Client: The target is the flagellin biosynthesis protein FlgN from Lachnospiraceae: MEADYITIMIESLEKKTDVLGHIIELNRQQKLMLQDPNLLPEDFEKNMDYKSQLVDQLNLLDNGFEKLFQRVRETLQENKQQYAVQIEKMQTLIKAITEQTNTIQTQEIRNREEASRKFADVRDQVKGVRNSQKVVHQYYQNMMRQKSYAAQVIDNKK

The starting antibody Fv is: VH: EVQLLESGGRLVQPGGSLTLSCAASGFTFSDYFMSWLRQAPGKGLEWVSGIDGDGDSTYYAASVKGRFTISRDNSKNTLYLQMNSLTADDTAVYYCAKGLFPFFMIGYFDYWGQGTLVTVSS VL: DIQMTQSPSTLSASVGDRVNITCRASQSIYKKLAWYQQKPGKAPKFLMYKVSKLHTGVPSRFSGSGSGTEFTLTISSLQPDDFATYYCQHSLANPWTFGQGTKVEIK

The two are predicted to dock like this:
Amino acid sequence: MEADYITIMIESLEKKTDVLGHIIELNRQQKLMLQDPNLLPEDFEKNMDYKSQLVDQLNLLDNGFEKLFQRVRETLQENKQQYAVQIEKMQTLIKAITEQTNTIQTQEIRNREEASRKFADVRDQVKGVRNSQKVVHQYYQNMMRQKSYAAQVIDNKK
Amino acid sequence: EVQLLESGGRLVQPGGSLTLSCAASGFTFSDYFMSWLRQAPGKGLEWVSGIDGDGDSTYYAASVKGRFTISRDNSKNTLYLQMNSLTADDTAVYYCAKGLFPFFMIGYFDYWGQGTLVTVSS
Amino acid sequence: DIQMTQSPSTLSASVGDRVNITCRASQSIYKKLAWYQQKPGKAPKFLMYKVSKLHTGVPSRFSGSGSGTEFTLTISSLQPDDFATYYCQHSLANPWTFGQGTKVEIK
Repeated sequence: MEADYITIMIESLEKKTDVLGHIIELNRQQKLMLQDPNLLPEDFEKNMDYKSQLVDQLNLLDNGFEKLFQRVRETLQENKQQYAVQIEKMQTLIKAITEQTNTIQTQEIRNREEASRKFADVRDQVKGVRNSQKVVHQYYQNMMRQKSYAAQVIDNKK
Repeated sequence: EVQLLESGGRLVQPGGSLTLSCAASGFTFSDYFMSWLRQAPGKGLEWVSGIDGDGDSTYYAASVKGRFTISRDNSKNTLYLQMNSLTADDTAVYYCAKGLFPFFMIGYFDYWGQGTLVTVSS
Repeated sequence: DIQMTQSPSTLSASVGDRVNITCRASQSIYKKLAWYQQKPGKAPKFLMYKVSKLHTGVPSRFSGSGSGTEFTLTISSLQPDDFATYYCQHSLANPWTFGQGTKVEIK
């Protein structure tokens, strides 16, 4: 049963890399949209809504990973050699996730500044964009302030 | 020792409404993704709806979305399905099912109740 | 939605026979597949997940194989308790869909 839990944790991290990859692509699309003088605000809003849905998935994955880690923490600590392959795979995924998060942080800062300038006088047409930006911004601020406990423990090999 | 017991199935008219309940015991109810599934008489199995452990996220098959509402009361260890705008296509035995793994929405259903029959007929 | 197709729809066999039931997915589900057993008037019983991982209490005569789009449930030596309808189900993403079932009957 605990080996199955560790496998599910790995799959959760793999899913997280997939979701973060989609967000990176949406942010690239956002950059192109903000450079388009013919941009319709509703198309930008749809992009932001999809990003917000992806952030909801990230929150669910993060919560499940942390809770399941708490159930297996002692087993991993006491049996590091038995689970060395799985631990190494998780460490690799956490490193990839950290790199994706840094990329997204850079994208979000630039795109937020450009969106603010582009939509300064078109408040009613971008209401959904502002709500979605709050959700996405808050997720990344929380993630940057603290890595999850499980990710910190696994990354430090202790 | 895991037990799931559905109730509330009965005969209803087309367009009618009905609430199903599922009493759960033998596991930490709030840790697990729960689902409703159904089986029309003589037919196969269909997943209908699911809800995460804390009740914050709900999921629906296209055939019931907008008409059915899944909910849970973790203090009573009870899962609910509110069914509205019922049609003959909703006639089935409805099963309550537990997800295999805690904390994640993973569609492996390790324990099922005995089912409750909903019949939608004039 | 991912469509699951089982074959055969009905299978006649004798006690002691080796039985194979095939399940095909409309797209790759990797190894995210479960099998269930259902007897008339009863709820489905969970047999295995991730293609081949037996649930607690399932006899070792049950086994599963496959990946991607094609999967097989095997009963190595059919017992009287094994006459039932068998369903495959993918666990890749909601909506989770089932095959139409394979009824295993006594010959």

Consultant: All structures and binding effects discussed here are predictions, not measurements.

Client: Numbering sequentially along the heavy (H:) and light (L:) chains, does H:Asp31Gly + H:Phe101Arg + L:Tyr49His hurt binding?

Consultant: Yes, predicted binding suffers greatly. In the starting design, our reference, H:Asp31 forms a salt bridge with target Arg71, H:Phe101 rests against target Asp4, Tyr5 and Ile8, and L:Tyr49 hydrogen-bonds to that Asp4. Losing an acid and putting a charge against Ile8 may both hurt, but the mutant has no reliable pose to confirm it.

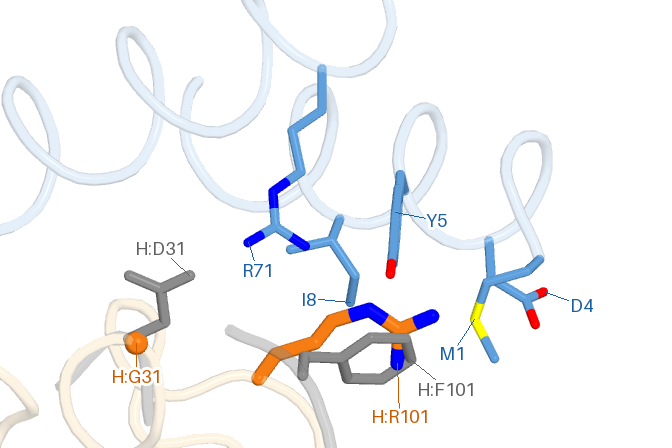
H:Phe101Arg and H:Asp31Gly are overlaid on the reference pose near target Tyr5, Ile8 and Arg71, with old side chains gray, new ones orange and target residues blue. Each close-up shows one of several predicted models, with close polar atoms joined by dashes; the text counts only contacts that most of the models share.

Client: Does H:Ser57Ile + H:Tyr59Met make a better or a worse binder?

Consultant: A worse one, by prediction. Both original CDR-H2 residues only graze target Leu60. Hydrophobic replacements might seem suited to a leucine, but their placement is uncertain, and the contacts don't explain the loss.

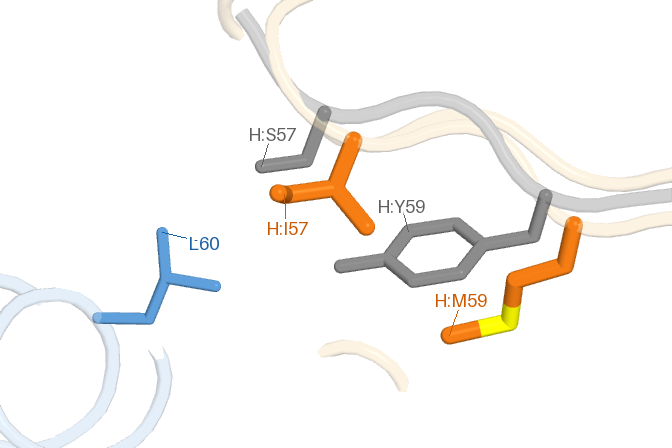
H:Ser57Ile and H:Tyr59Met are shown with target Leu60.

Client: Is binding better with H:Asp31Gly + H:Ser57Gly + H:Phe103Ser?

Consultant: No, it is predicted to be far worse. H:Phe103 in CDR-H3 lies against target Lys67, Leu68 and Arg71. No dependable pose emerges, but serine is probably too small and polar to cover that surface, and glycine cannot keep the Arg71 salt bridge.

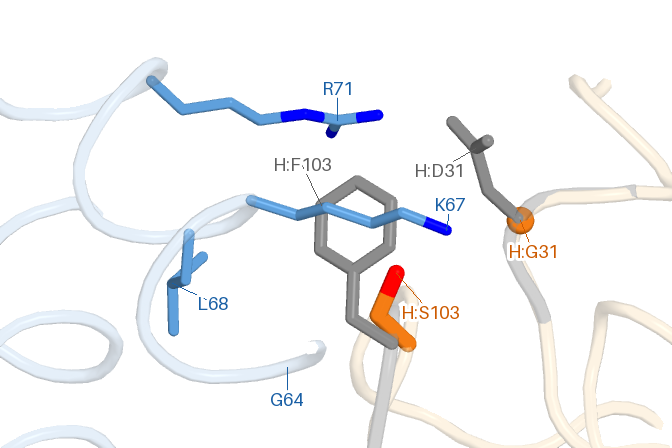
H:Phe103Ser and H:Asp31Gly are overlaid on the reference pose beside target Lys67, Leu68 and Arg71.

Client: Before I order H:Ser57Glu + H:Pro102Lys + H:Phe104Ile, does it hurt binding?

Consultant: Yes, modelled binding falls sharply. In the reference, H:Pro102 meets target Tyr5 and Arg71, while H:Phe104 sits among target Ile8, Ser12, Gly64 and Leu68. The new contacts are unresolved, though lysine may repel Arg71 and isoleucine may fill the ring's space poorly.

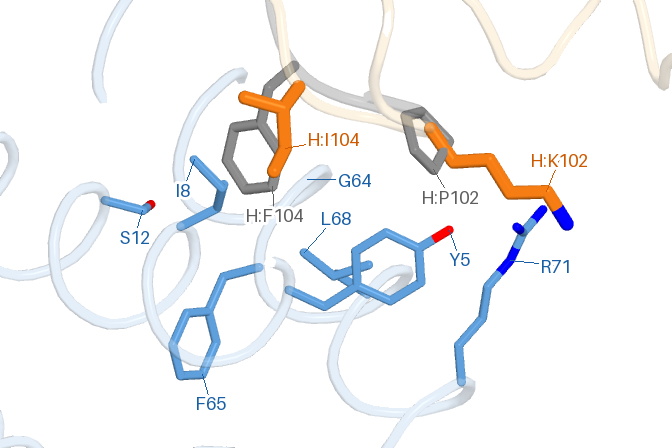
H:Phe104Ile and H:Pro102Lys are overlaid on the reference pose near target Tyr5, Ile8, Leu68 and Arg71.

Client: Is H:Tyr59Asp + H:Phe103Pro + H:Ile106Tyr a better or a worse binder?

Consultant: A far worse one, the prediction says, with no trustworthy pose. Proline removes the ring lying against target Leu68 and may distort CDR-H3, while tyrosine could crowd the spot where H:Ile106 meets target Ile8.

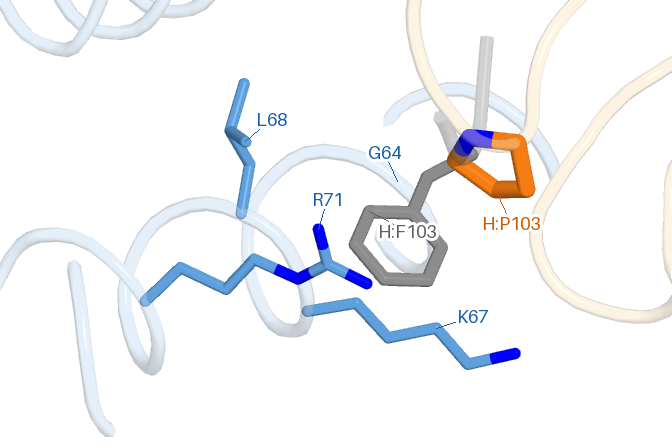
H:Phe103Pro is overlaid on the reference pose beside target Gly64, Lys67, Leu68 and Arg71.

Client: Does the antibody bind better with H:Phe101His + H:Phe103Tyr + L:Tyr49Trp?

Consultant: No, computed binding is much worse. All three stay aromatic, but histidine is a more polar neighbour for target Ile8, and tryptophan lacks tyrosine's hydroxyl for bonding to target Asp4. With three substitutions and an uncertain pose, none can be singled out.

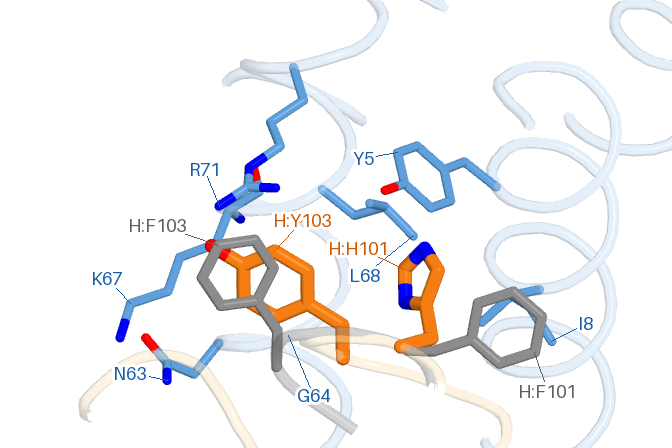
H:Phe103Tyr and H:Phe101His are overlaid on the reference pose near target Tyr5, Ile8, Lys67 and Leu68.

Client: Would H:Ser57Leu + H:Pro102Glu + L:Lys53Asn hurt binding?

Consultant: Yes, the expected loss is large. Asparagine cannot keep the salt bridge from L:Lys53 to target Asp4, and replacing proline may loosen the loop beside target Tyr5 and Arg71. Where the mutant sits is unclear.

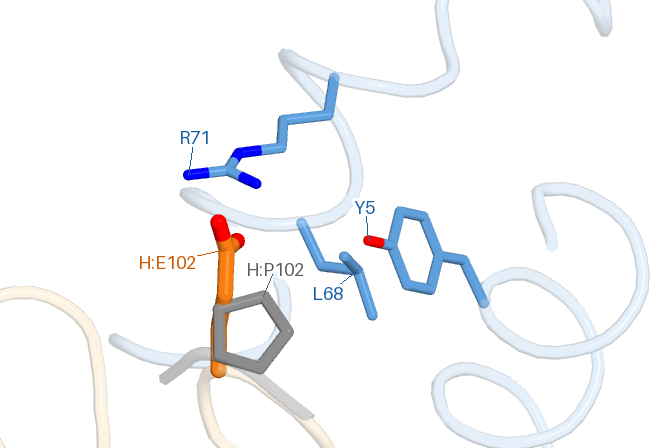
H:Pro102Glu is overlaid on the reference pose beside target Tyr5, Leu68 and Arg71.

Client: How do you assess H:Tyr32Arg + H:Ser57Asn + L:Tyr49Ser, better or worse?

Consultant: Far worse in the prediction. H:Tyr32 just brushes target Arg71, so arginine there could bring like charges together, while serine gives up the ring that L:Tyr49 holds against target Asp4. There is no settled pose to check either idea against.

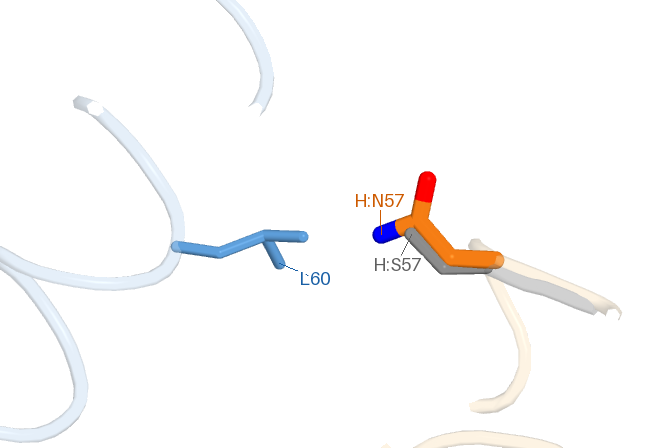
H:Ser57Asn is overlaid on the reference pose near target Leu60.

Client: Does H:Pro102Val + H:Phe103Tyr + L:Lys53Asn improve binding?

Consultant: No, predicted binding is much weaker. Two loop residues touching target Arg71 change, and the charge pairing with target Asp4 goes. The mutant cannot be placed reliably, and each substitution's share is unknown.

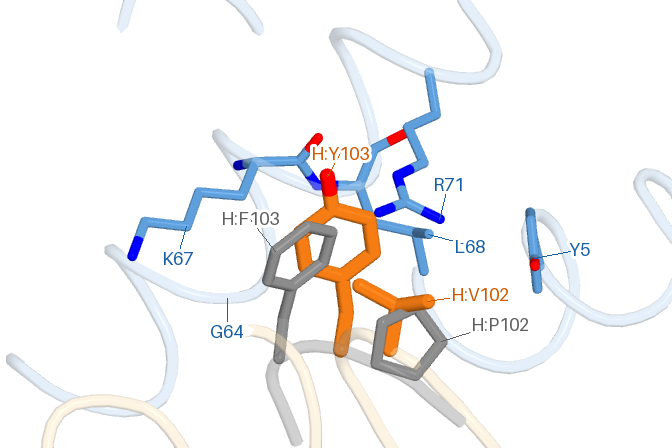
H:Phe103Tyr and H:Pro102Val are overlaid on the reference pose near target Tyr5, Leu68 and Arg71.

Client: Before H:Phe103Met + L:Tyr49Val + L:Lys53Tyr goes on the order sheet, does it hurt binding?

Consultant: Yes, computed binding suffers badly, so the starting design remains the reference. The new geometry is uncertain, but the groups making a hydrogen bond and a salt bridge to target Asp4 are gone, and flexible methionine may cover target Leu68 less well than a ring.

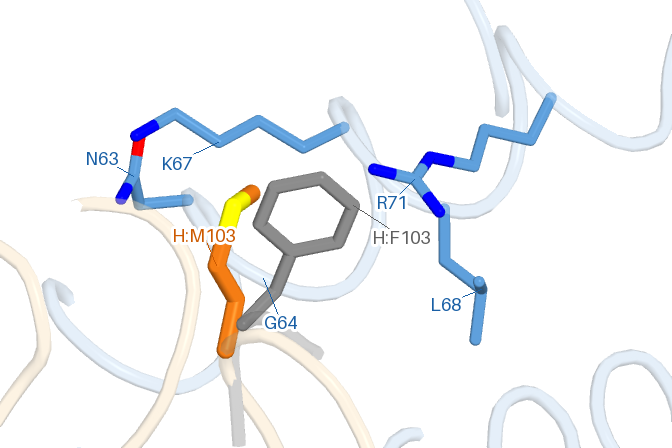
H:Phe103Met is overlaid on the reference pose beside target Lys67, Leu68 and Arg71.

Client: Does L:Lys32Glu + L:Leu92His + L:Ala93Leu make a better or a worse binder?

Consultant: A far better one, by prediction, and it becomes the reference. None of the original residues holds a steady target contact. Now L:Glu32 in CDR-L1 forms a salt bridge with target Lys15 and a hydrogen bond with target His22, despite the like charge of target Asp18 nearby. In CDR-L3, L:His92 lies against target His22 and Tyr50, hydrogen-bonds to the latter and makes a backbone hydrogen bond with target Gln57. L:Leu93 meets target Tyr50 and Gln53.

The pose also shifts: H:Asp54 pairs with target Lys67, H:Phe101 leaves target Asp4 and Tyr5 for Glu11, and H:Pro102 trades target Arg71 for Ile8. Recruiting idle light-chain positions plausibly drives the gain, though no single substitution can take the credit.

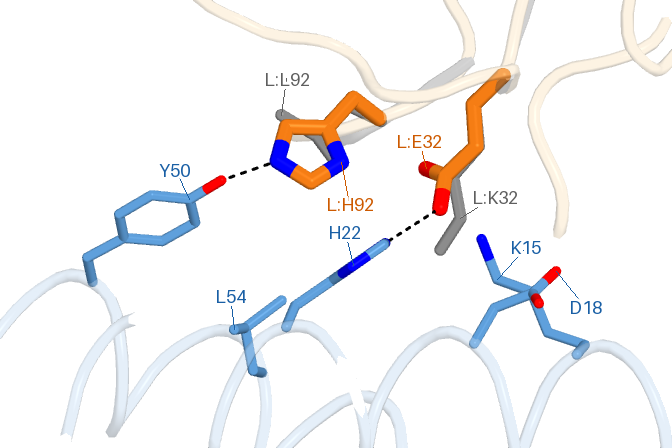
L:Leu92His and L:Lys32Glu are shown near target Lys15, Asp18, His22 and Tyr50, with the old binder overlaid on the new pose.

Client: Is binding better with H:Met105Ile?

Consultant: Yes, it is predicted to be better, and this mutant is the new reference. Both side chains touch target Leu60, where the less flexible isoleucine may settle more easily. The benefit could also be indirect, since L:Lys50 swaps salt bridges with target Glu11 and Glu14 for one with Asp18.

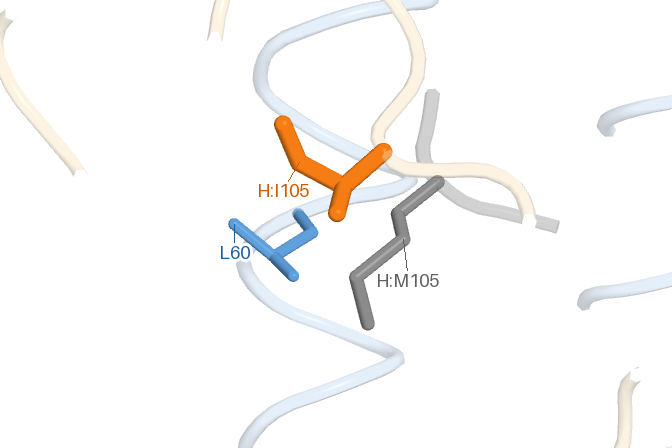
H:Met105Ile is shown with target Leu60.

Client: Before I order the reversion L:Leu93Ala, does it hurt binding?

Consultant: Yes, modelled binding suffers, so the reference keeps leucine. That side chain contacts target Tyr50 and Gln53, whereas alanine scarcely reaches target Gln57. The antibody also moves, gaining hydrogen bonds to target Asn63 but losing CDR-H3 contacts with target Ile8, Glu11 and Leu61. In this background, leucine may help hold the pose.

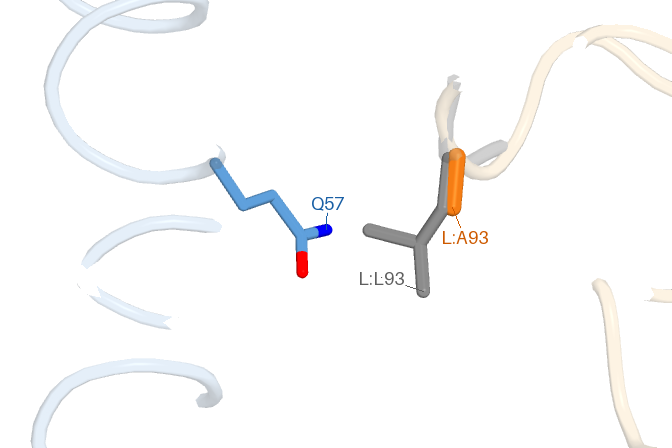
L:Leu93Ala is shown near target Gln57, with the old binder overlaid on the new pose.

Client: Is H:Leu100Lys + H:Ile106Leu + H:Tyr108Glu better or worse?

Consultant: Better in the prediction, and all three carry forward into the reference. None of the replaced residues touches the target steadily in the current pose. H:Leu106 now reaches target Lys15, while H:Phe101 loses target Glu11. H:Lys100 and H:Glu108 make no lasting target contact, so the contacts don't explain any part they play.

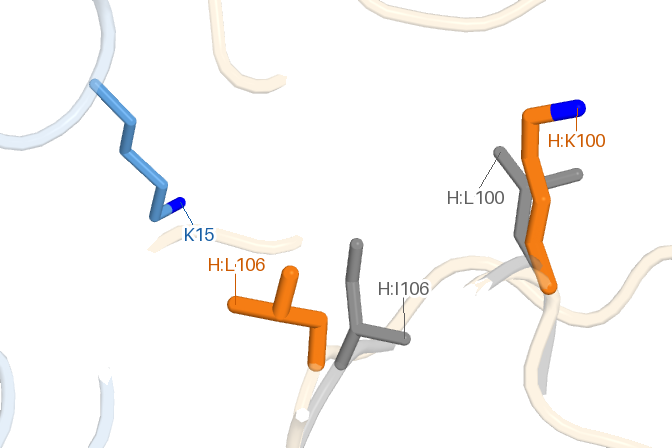
H:Ile106Leu and H:Leu100Lys are shown with target Lys15.

Client: Does the antibody bind better with H:Ile105Ala + L:Leu93Ala?

Consultant: Yes, computed binding improves, making this the reference. H:Ala105 only skims target Leu60, and L:Ala93 keeps target Gln53 while losing Tyr50 and Gln57. However, L:Gln27 now lies against target Tyr50 and hydrogen-bonds to Gln53, and H:Asp31 gains a hydrogen bond to target Tyr5. H:Leu106 loses target Lys15, and L:His92 its hydrogen bond to target Tyr50.

Smaller side chains may let other residues settle closer. Since L:Leu93Ala alone is unfavorable in an earlier reference, its effect may depend on CDR-H3, or H:Ile105Ala may outweigh it.

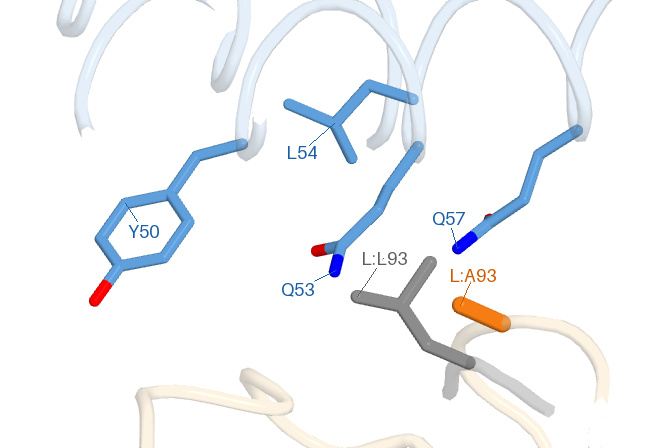
L:Leu93Ala is shown with target Tyr50, Gln53, Leu54 and Gln57.

Client: Would H:Phe103Tyr hurt binding?

Consultant: No, it is predicted to be essentially neutral, and the reference stays. Either ring contacts target Tyr5, Gly64, Lys67, Leu68 and Arg71, suggesting room for the hydroxyl. A new salt bridge from H:Asp56 to target Lys67 may offset the lost bonds from H:Asp31 to target Arg71 and from L:Tyr49 to target Glu11.

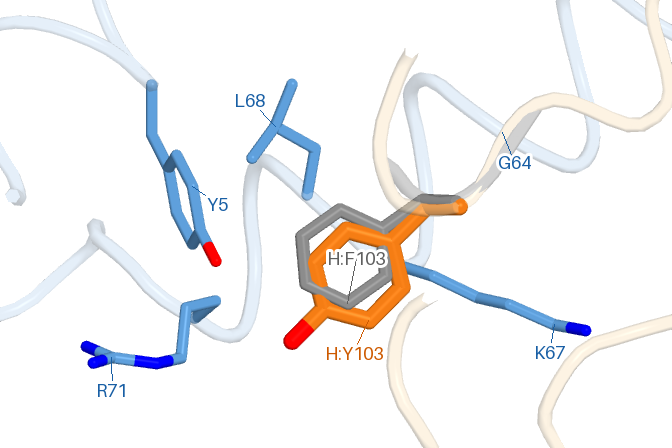
H:Phe103Tyr is shown with target Tyr5, Gly64, Lys67, Leu68 and Arg71.

Client: Which design is best overall?

Consultant: The one carrying H:Leu100Lys + H:Met105Ala + H:Ile106Leu + H:Tyr108Glu + L:Lys32Glu + L:Leu92His. It has a confidently modelled interface and is predicted to bind far better than the start. Its sequence is: VH: EVQLLESGGRLVQPGGSLTLSCAASGFTFSDYFMSWLRQAPGKGLEWVSGIDGDGDSTYYAASVKGRFTISRDNSKNTLYLQMNSLTADDTAVYYCAKGKFPFFALGEFDYWGQGTLVTVSS VL: DIQMTQSPSTLSASVGDRVNITCRASQSIYKELAWYQQKPGKAPKFLMYKVSKLHTGVPSRFSGSGSGTEFTLTISSLQPDDFATYYCQHSHANPWTFGQGTKVEIK

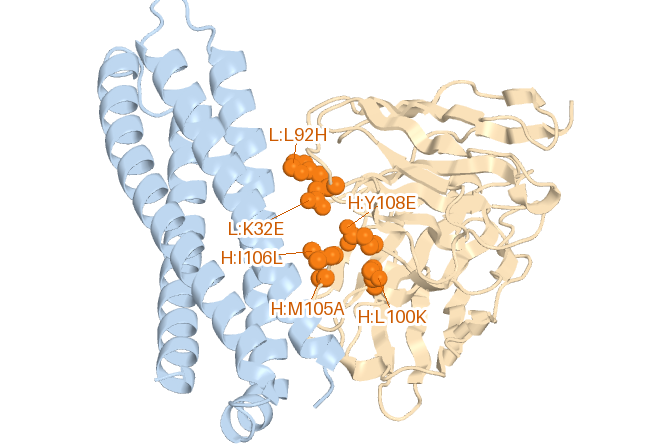
The whole final complex shows the target in pale blue, the binder in pale orange and side chains differing from the start as orange spheres.

Client: What does this target want from a binder?

Consultant: The predictions favor a hydrophobic CDR-H3 against its helices: H:Pro102 on target Tyr5 and Ile8, phenylalanine or tyrosine at H:103 along target Lys67, Leu68 and Arg71, and H:Phe104 among target Ile8, Leu61, Phe65 and Leu68. H:Phe101 borders this core at target Glu11.

Around it they favor complementary charges: acids at H:31 for target Arg71, H:52 and H:54 for target Lys67, and L:32 for target Lys15, with lysines at L:50 and L:53 for target Asp18 and Glu11. L:Tyr49 hydrogen-bonds to that Glu11 too. The largest predicted gain comes with a wider light-chain footprint, where L:Gln27, L:Tyr30 and L:His92 ultimately offer rings and hydrogen-bonding groups to target His22, Tyr50, Gln53, Leu54 and Gln57. Alanines suit H:105 and L:93 together in the final background.

The predictions argue against nonaromatic residues at H:103 or H:104, charges at H:101 or H:102, and stripping polar partners from the rim, although those warnings all rest on mutants with several substitutions.